User: My target is YwqK, the antitoxin of the YwqJK toxin-antitoxin module from Pedobacter frigiditerrae, or possibly one domain of it.

Target sequence: MKRLLVLLCFFGICQTAFTQIKPIYFMGEVITRDSTKATSYAIYGKLSSEELWTIKRFDLYNNLIMTGTYKDVDLKTPHGKFTYYGDVDMFNNQYDTFYYFKDRYRFTSQMGNFIDGKKTGVWLSFYPDGKVLTSEVFVDNVLNGLYSSYDRKGKMISTGNYVNGKMHGEWLLHGGLQKDIYDLGSLKSSVKDKKLLRREYGSPVFN

Starting minibinder, 77 residues: MFDFDLLLKSILSFLSSATSKGSTKRKFRKLVLKIISYAEKLWATGKITEEEMEKIVKVVREYIRKYDPKGFFLFRE

Structure prediction before any mutation:
Amino acid sequence: MKRLLVLLCFFGICQTAFTQIKPIYFMGEVITRDSTKATSYAIYGKLSSEELWTIKRFDLYNNLIMTGTYKDVDLKTPHGKFTYYGDVDMFNNQYDTFYYFKDRYRFTSQMGNFIDGKKTGVWLSFYPDGKVLTSEVFVDNVLNGLYSSYDRKGKMISTGNYVNGKMHGEWLLHGGLQKDIYDLGSLKSSVKDKKLLRREYGSPVFN
Amino acid sequence: MFDFDLLLKSILSFLSSATSKGSTKRKFRKLVLKIISYAEKLWATGKITEEEMEKIVKVVREYIRKYDPKGFFLFRE
């Protein structure tokens, strides 16, 4: 029986030969041994390098919600690409949008990288159609570098820089119709084009 | 302070309404996932305790077991 199951895993089943490997259960972001408390679960497999562990995390209804890579089997040190998945209807409700796709209810909501347990480089979030919603740069888990946000049509809404987690320098808002100057998180000046802001975004957004 | 008893009462009301005649399994499943996601956010931000989160999970899983048992397969050993 076990030899037949191994052969079936080898020839036809995408599932790994790890049928004896138990799922890792989560309540929220906390690992639990009690499956009755679980709100999500993960399965994992070893990459060919044998130094990295890839996981897939699923909700209570088996929707894929995250994939990631870890340096350790205990999942303490994220390292590599992470991808998160969201529900289109929940996005619409949260952002007051009306995305609809025939026979598709899931989308890539966020992706980025970890190095040795720390967010590193560009982290992107997305609209349900795949357009970028935000772009952030991290250094050692800290926002440090260019920030950008976009509307649903890909037009830039906001852009500026973070330095050690704080807004610094020139920030362009509302597509450039507002310019703020920050000194390490302290707003120093704000200049607006009220006429263009009212025309492009309407009242009372500009007040 | 956040009123957990009111939250739990609202959760029970939503779950009871969704299991009435006319609700689809898809609609029920989306409600379940919304409740869990909201509760996890409240717990992560300190608005409810770990015990309160566990109570919400228990209630939700009891409704799944009773009203949608075939939609809940992968938490078995």
């Amino acid at each position: 029986m076990k030899r037949l199951l191994v052969l079936l895993c080898f020839f036809g089943i995408c599932q790994t030969a790890f049928t004896q490997i138990k799922p890792i259960y989560f309540m929220g972001e906390v690992i639990t041994r009690d499956s009755t408390k679980a709100t999500s679960y993960a399965i994992y497999g070893k990459l060919s390098s044998e130094e990295l562990w890839t996981i897939k995390r699923f909700d209570l209804y088996n929707n894929l919600i995250m994939t990631g890579t870890y340096k350790d089997v205990d999942l303490k040190t994220p390292h590599g690409k992470f991808t998160y998945y969201g529900d289109v209807d929940m996005f619409n409700n949260q952002y007051d949008t009306f995305y609809y796709f025939k026979d598709r209810y899931r989308f890539t909501s966020q992706m980025g990288n970890f190095i040795d347990g720390k967010k590193t480089g560009v982290w992107l979030s997305f609209y349900p159609d795949g357009k970028v919603l935000t772009s952030e740069v991290f250094v050692d888990n800290v926002l440090n570098g260019l920030y950008s946000s976009y509307d649903r049509k890909g037009k830039m809404i906001s852009t500026g820089n973070y330095v050690n987690g704080k807004m610094h320098g020139e920030w362009l808002l509302h597509g450039g119709l507002q310019k703020d100057i920050y000194d390490l998180g302290s707003l120093k000046s704000s200049v607006k084009d009220k006429k263009l802001l009212r025309r492009e975004y309407g009242s009372p957004v500009f007040n | 302070m956040f009123d957990f008893d009111l939250l739990l009462k609202s959760i029970l009301s939503f779950l009871s309404s969704a299991t009435s005649k006319g609700s689809t399994k898809r609609k029920f499943r989306k409600l379940v996932l919304k409740i869990i996601s909201y509760a996890e956010k409240l717990w992560a931000t300190g608005k409810i305790t770990e015990e309160e989160m566990e109570k919400i999970v228990k209630v939700v899983r009891e409704y799944i077991r009773k009203y949608d048992p075939k939609g809940f397969f992968l938490f078995r050993e």

What is the site like?

Advisor: It spans strands, loops and short helices, mixing hydrophobic side chains (Met27, Leu60, Tyr61, Met90) with acidic ones (Asp59, Asp87, Asp89). All structures here, and all gains, losses and neutral effects, are computational estimates rather than measurements. Replacements are in the binder, and three-letter names denote target residues unless marked otherwise. Each variant builds on the reference, the best design so far.

User: Valine 32 touches Tyr61, and valine 57 touches Lys37. Does changing valine 32 to serine and valine 57 to tryptophan push predicted affinity up or down?

Advisor: Down. The serine hydrogen-bonds to Tyr61, and the tryptophan lies against Lys37 through Thr39 and Leu60, bonding to the target's backbone. These added contacts don't explain the loss.

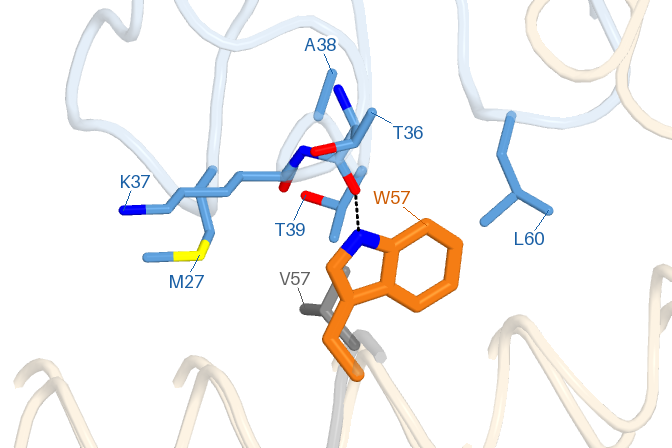
Valine 57 to tryptophan near Lys37, Thr39 and Leu60, with the old side chain gray, the new one orange and target residues blue. Only one of the repeated predictions is pictured each time, with dashes for its possible hydrogen bonds; the text goes by what most predictions agree on, which may be fewer bonds.

User: Glutamate 54 touches Met27 and forms a salt bridge with Lys37. Does glutamate 54 to alanine damage the interface?

Advisor: No, predicted binding holds. Alanine still touches Lys37, and the bridge seems dispensable. The reference stays.

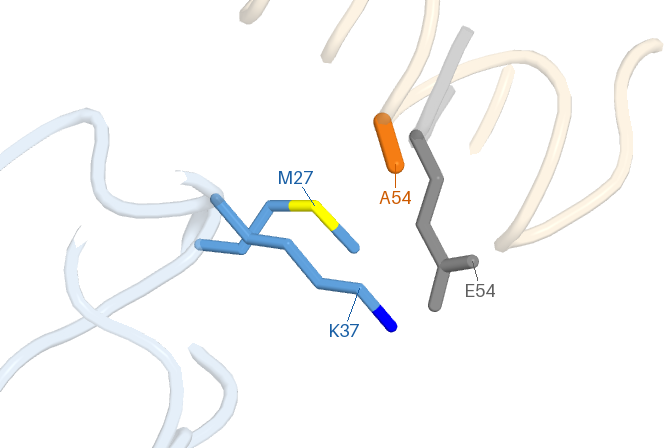
Glutamate 54 to alanine, with Met27 and Lys37.

User: Arginine 61 rests on Thr36 and hydrogen-bonds to its backbone. Is binding gained or reduced with arginine 61 to leucine plus glutamate 54 to methionine?

Advisor: Sharply reduced in the prediction, with no reliable bound arrangement. Leucine's side chain cannot make that bond, a plausible cause, though the methionine may contribute.

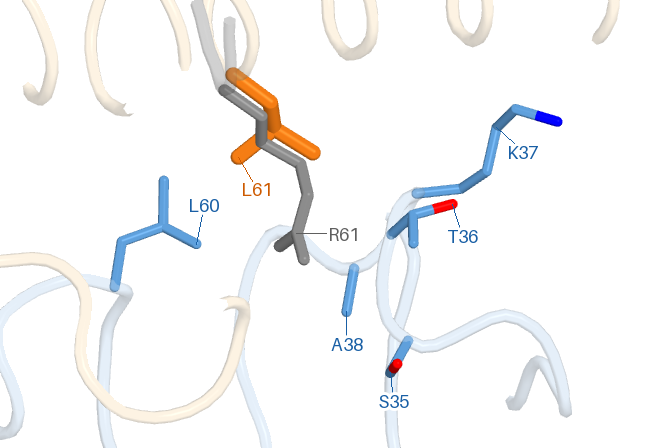
Arginine 61 to leucine, with Ser35 through Ala38 and Leu60.

User: Leucine 33 sits against Asp59 and Tyr61. What happens with leucine 33 to proline?

Advisor: Predicted binding deteriorates. Proline only grazes Asp59, and it may also distort the binder's second helix.

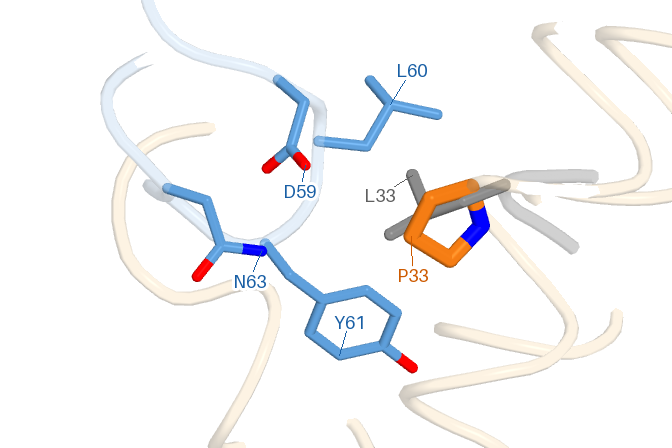
Leucine 33 to proline, with Asp59, Leu60 and Tyr61.

User: Returning to the contacts with Tyr61 and Thr36, which way would valine 32 to tryptophan and arginine 61 to phenylalanine move binding?

Advisor: Far downward, by prediction, with no dependable placement on the target. Again position 61 loses its hydrogen-bond donor, but the bulky tryptophan could also be responsible.

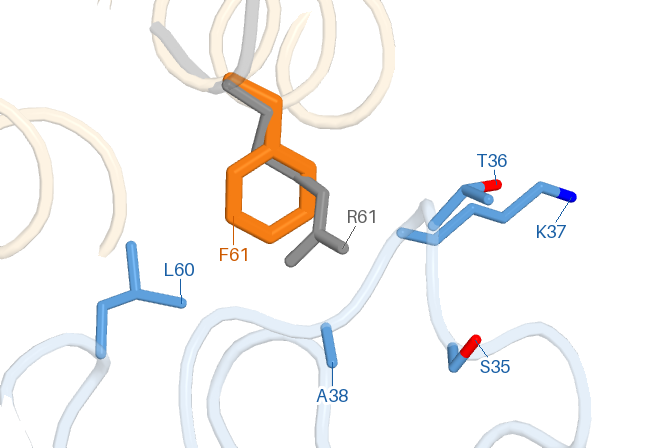
Arginine 61 to phenylalanine near Thr36 and Leu60, with the variant laid onto the earlier design's pose.

User: Leucine 74 touches Tyr41, while arginine 76 has no lasting contact. Do leucine 74 to arginine, arginine 76 to valine and leucine 33 to glutamine push predicted affinity up or down?

Advisor: Down. Glutamine trades Asp59 and Tyr61 for Met90, the new arginine merely brushes Asn62, and valine makes no steady contact. Lost packing may be the cause.

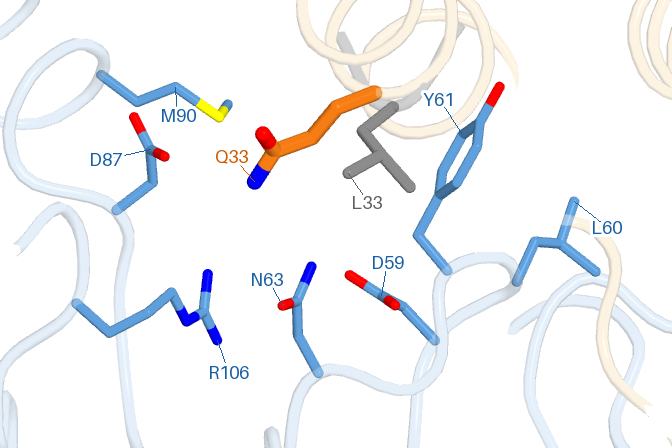
Leucine 33 to glutamine, with Asp59, Tyr61 and Met90.

User: Lysine 30 forms a salt bridge with Asp89. Do lysine 30 to leucine and leucine 33 to tyrosine damage the interface?

Advisor: No, they are predicted to benefit binding, and this variant becomes the reference. Leucine lies against Asp89 and Met90. Tyrosine hydrogen-bonds to Asp59 and Asn63 while contacting Tyr61, Asp87 and Met90, and binder Arg29 gains bridges to Asp87 and Asp89. A ring with a hydroxyl probably suits this partly polar patch, though the two replacements share the credit.

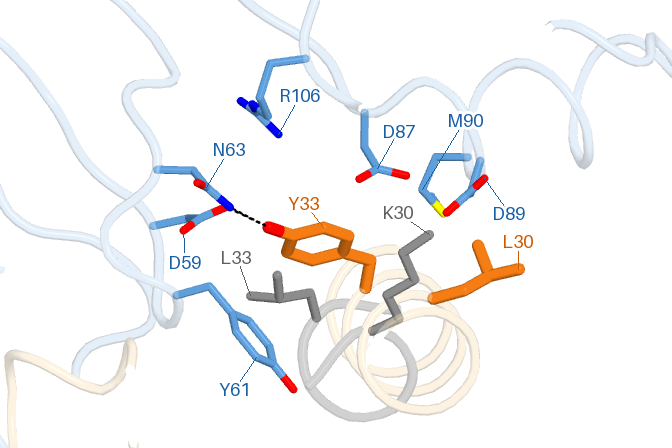
Leucine 33 to tyrosine and lysine 30 to leucine, with Asp59, Asn63, Asp89 and Met90.

User: Leucine 74 now touches Ala38 and Tyr41. Is binding gained or reduced with leucine 74 to valine?

Advisor: Neither; the prediction is about unchanged. The shorter valine loses both contacts, suggesting they contribute little. Leucine stays.

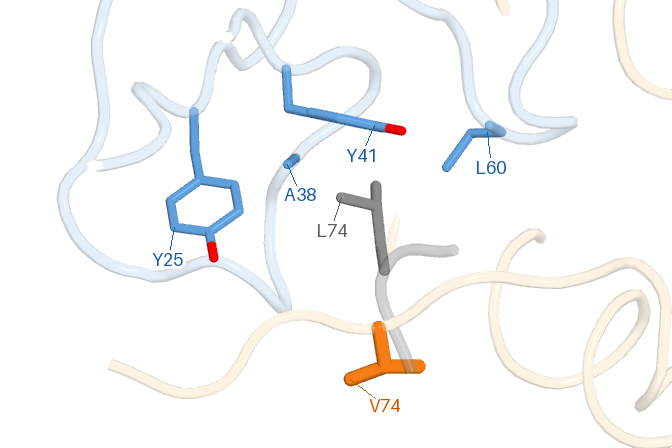
Leucine 74 to valine, with Ala38 and Tyr41.

User: Serine 10, in the first helix, has no regular target contact. What happens with serine 10 to asparagine?

Advisor: Predicted binding stays level. Asparagine is also clear of the target, and serine stays.

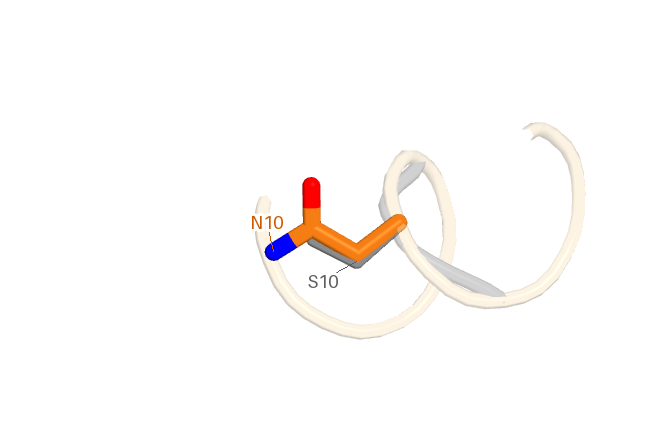
Serine 10 to asparagine, with the old binder laid onto the new pose and no target residue close enough to draw.

User: Arginine 61 now bonds to the backbone of Ser35, Thr36 and Ala38. Glycine 71 grazes Leu60 through Asn62, and phenylalanine 72 grazes Leu60. Which way would arginine 61 to lysine, glycine 71 to valine and phenylalanine 72 to leucine move binding?

Advisor: Upward in the prediction, so all three enter the reference. Lysine keeps those bonds, valine rests on Tyr61 and bonds through its backbone to Asn62, and leucine still grazes Leu60. Binder Phe75 gains contacts too. The fourth helix may sit better, but no replacement is isolated.

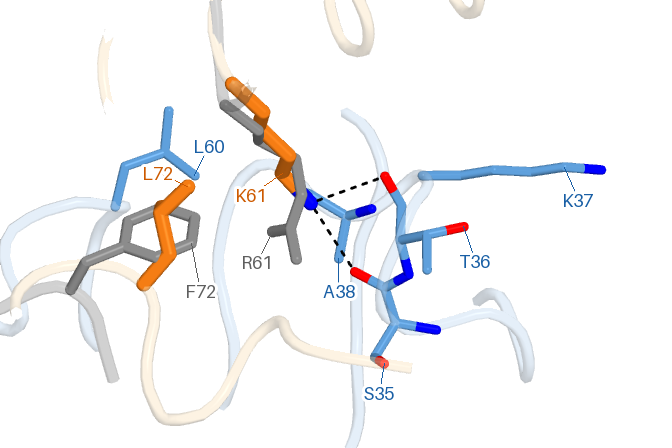
Arginine 61 to lysine and phenylalanine 72 to leucine, with Ser35, Thr36, Ala38 and Leu60.

User: Tyrosine 33 bonds to Asp59 and Asn63, isoleucine 36 touches Thr39 and Leu60, and valine 71 touches Tyr61. Do tyrosine 33 to glutamate, isoleucine 36 to threonine and valine 71 to alanine push predicted affinity up or down?

Advisor: Far down. Glutamate places negative charge beside Asp59 and Asp87, which probably repel it. Threonine loses Leu60, alanine loses the Asn62 bond, and binder Arg29 loses its bridges.

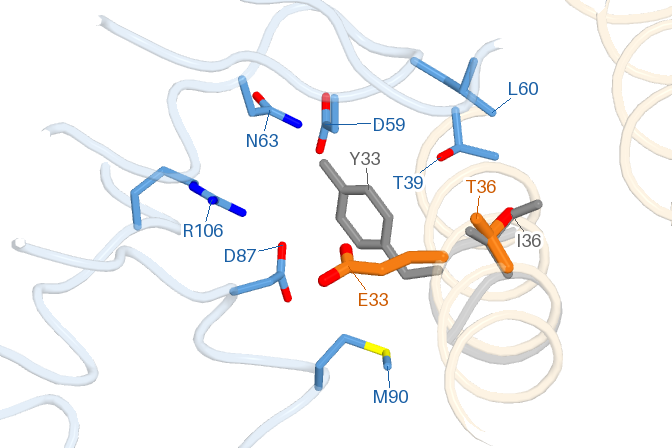
Tyrosine 33 to glutamate and isoleucine 36 to threonine, with Thr39, Asp59, Leu60 and Asp87.

User: Arginine 29 bridges Asp87 and Asp89, glutamate 40 hydrogen-bonds to Gly28 and Thr39, and valine 57 touches Lys37 and Thr39. Do arginine 29 to tyrosine, glutamate 40 to valine and valine 57 to isoleucine damage the interface?

Advisor: Yes, predicted binding suffers badly. The new tyrosine bonds to Asp59, Asn63 and Arg106, while binder Tyr33 loses Asp59, so the rings may compete. Position 29 also loses its charge and position 40 its hydrogen bonds. Isoleucine keeps the old contacts.

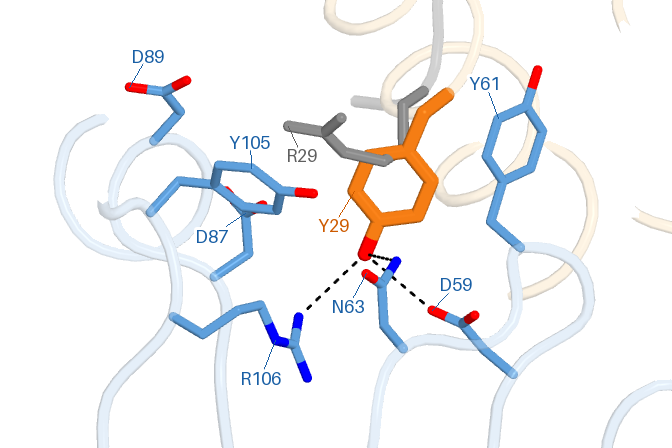
Arginine 29 to tyrosine, with Asp59, Asn63, Asp87, Asp89 and Arg106.

User: Serine 37 just reaches Met90. Is binding gained or reduced with serine 37 to tyrosine?

Advisor: Neither, as modelled. The ring settles against Met90, apparently adding little, and is not kept.

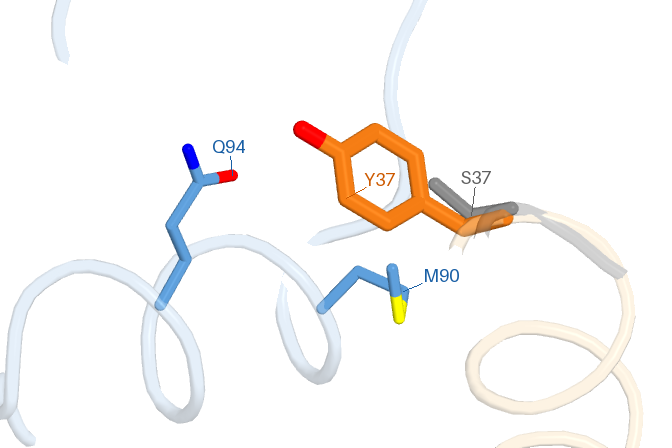
Serine 37 to tyrosine, with Met90 and Gln94.

User: Tyrosine 33 bonds to Asp59 and Asn63, and lysine 61 to the backbone around Thr36. What happens with tyrosine 33 to leucine and lysine 61 to arginine?

Advisor: Predicted binding deteriorates. Arginine keeps lysine's bonds, whereas leucine retains only contact with Asp87 and Met90. Losing the tyrosine is therefore the likelier cause.

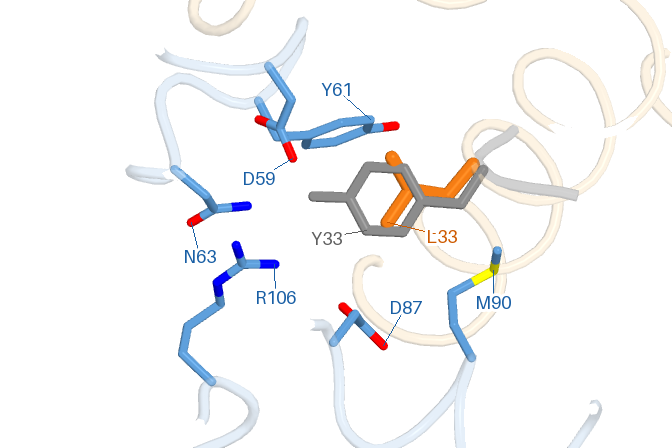
Tyrosine 33 to leucine, with Asp59, Asn63, Asp87 and Met90.

User: Glutamate 51, in the third helix, has no persistent target contact. Which way, if any, would glutamate 51 to lysine move binding?

Advisor: Downward, according to the prediction. Lysine makes no steady contact either. Binder Glu40 loses its bond to Gly28, but the contacts offer no direct explanation.

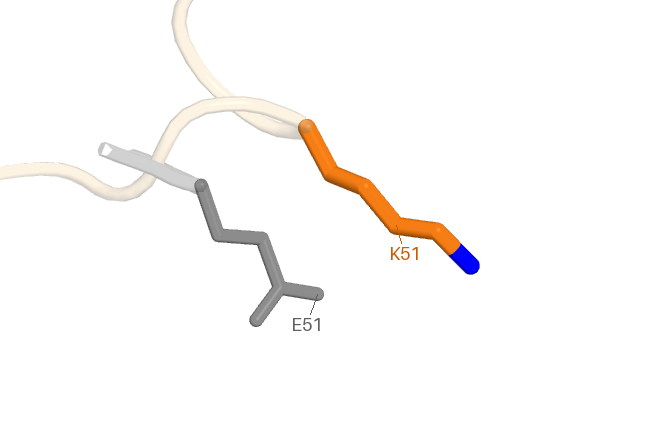
Glutamate 51 to lysine, with no target residue close enough to draw.

User: Lysine 66 also sits off the interface. Does lysine 66 to leucine push predicted affinity up or down?

Advisor: Neither direction, it seems. Leucine remains away from the target, and lysine stays.

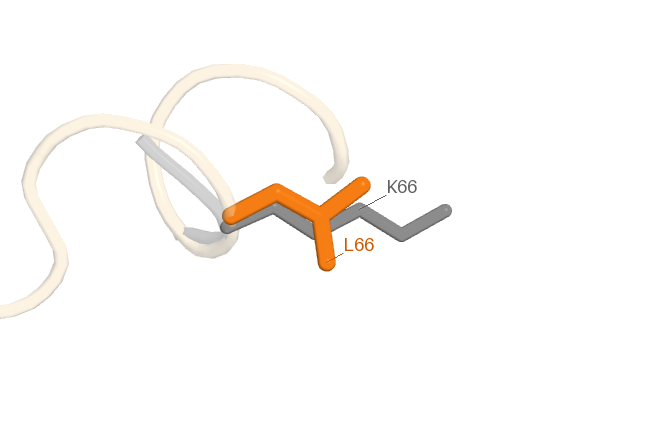
Lysine 66 to leucine, with no target residue near enough to show.

User: Phenylalanine 75 contacts Ala38 through Tyr41, Asp59 and Leu60. Does phenylalanine 75 to alanine damage the interface?

Advisor: No, predicted binding holds, although alanine loses those contacts. Binder Lys61, Ile64 and Phe73 gain others, perhaps compensating. The reference is unchanged.

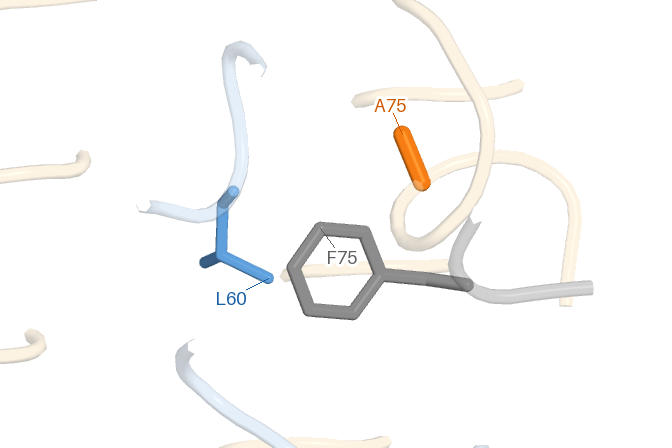
Phenylalanine 75 to alanine near Leu60, with the old binder laid onto the new pose.

User: Arginine 76 only brushes Ser35. Is binding gained or reduced with arginine 76 to glutamate?

Advisor: Gained, in the prediction, making this the reference. Glutamate also just brushes Ser35, but binder Ile64 now meets Leu60 and Tyr61, and binder Leu72 settles on Leu60. The benefit may be indirect.

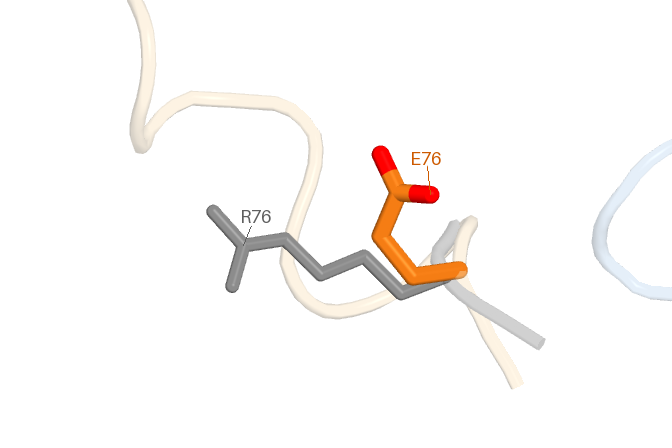
Arginine 76 to glutamate, with no target residue close enough to draw.

User: Which design is best overall?

Advisor: That one, with predicted binding far better than the start and a confidently modelled interface. It carries binder Leu30, Tyr33, Lys61, Val71, Leu72 and Glu76.

Final sequence: MFDFDLLLKSILSFLSSATSKGSTKRKFRLLVYKIISYAEKLWATGKITEEEMEKIVKVVKEYIRKYDPKVLFLFEE

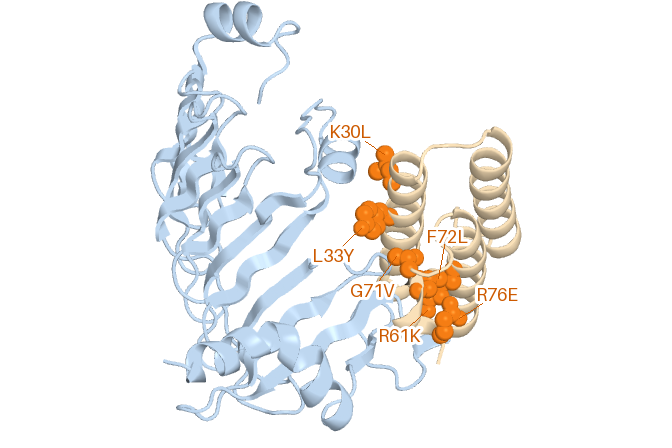
The final complex, target pale blue and binder pale orange, with side chains that differ from the start as orange spheres.

User: What does this target want from a binder?

Advisor: The predictions favor tyrosine at binder position 33, bonding to Asp59 and Asn63, with leucine at 30 against Met90 and arginines at 26 and 29 facing Asp89 and Asp87. They favor lysine or arginine at 61 and glutamate at 40, both bonding to the target's backbone. Hydrophobic side chains at 32, 36, 64, 71 and 72 cover Leu60 and Tyr61, and those at 43 and 53 cover Met27. Much of this rests on combined replacements or contacts alone.

Glutamate is favored at 76 and over lysine at 51, for unclear reasons, while 54, 74 and 75 each tolerate a smaller side chain. The predictions argue against proline at 33 and, from combined variants, against negative charge there, hydrophobic residues at 61 and a second tyrosine at 29.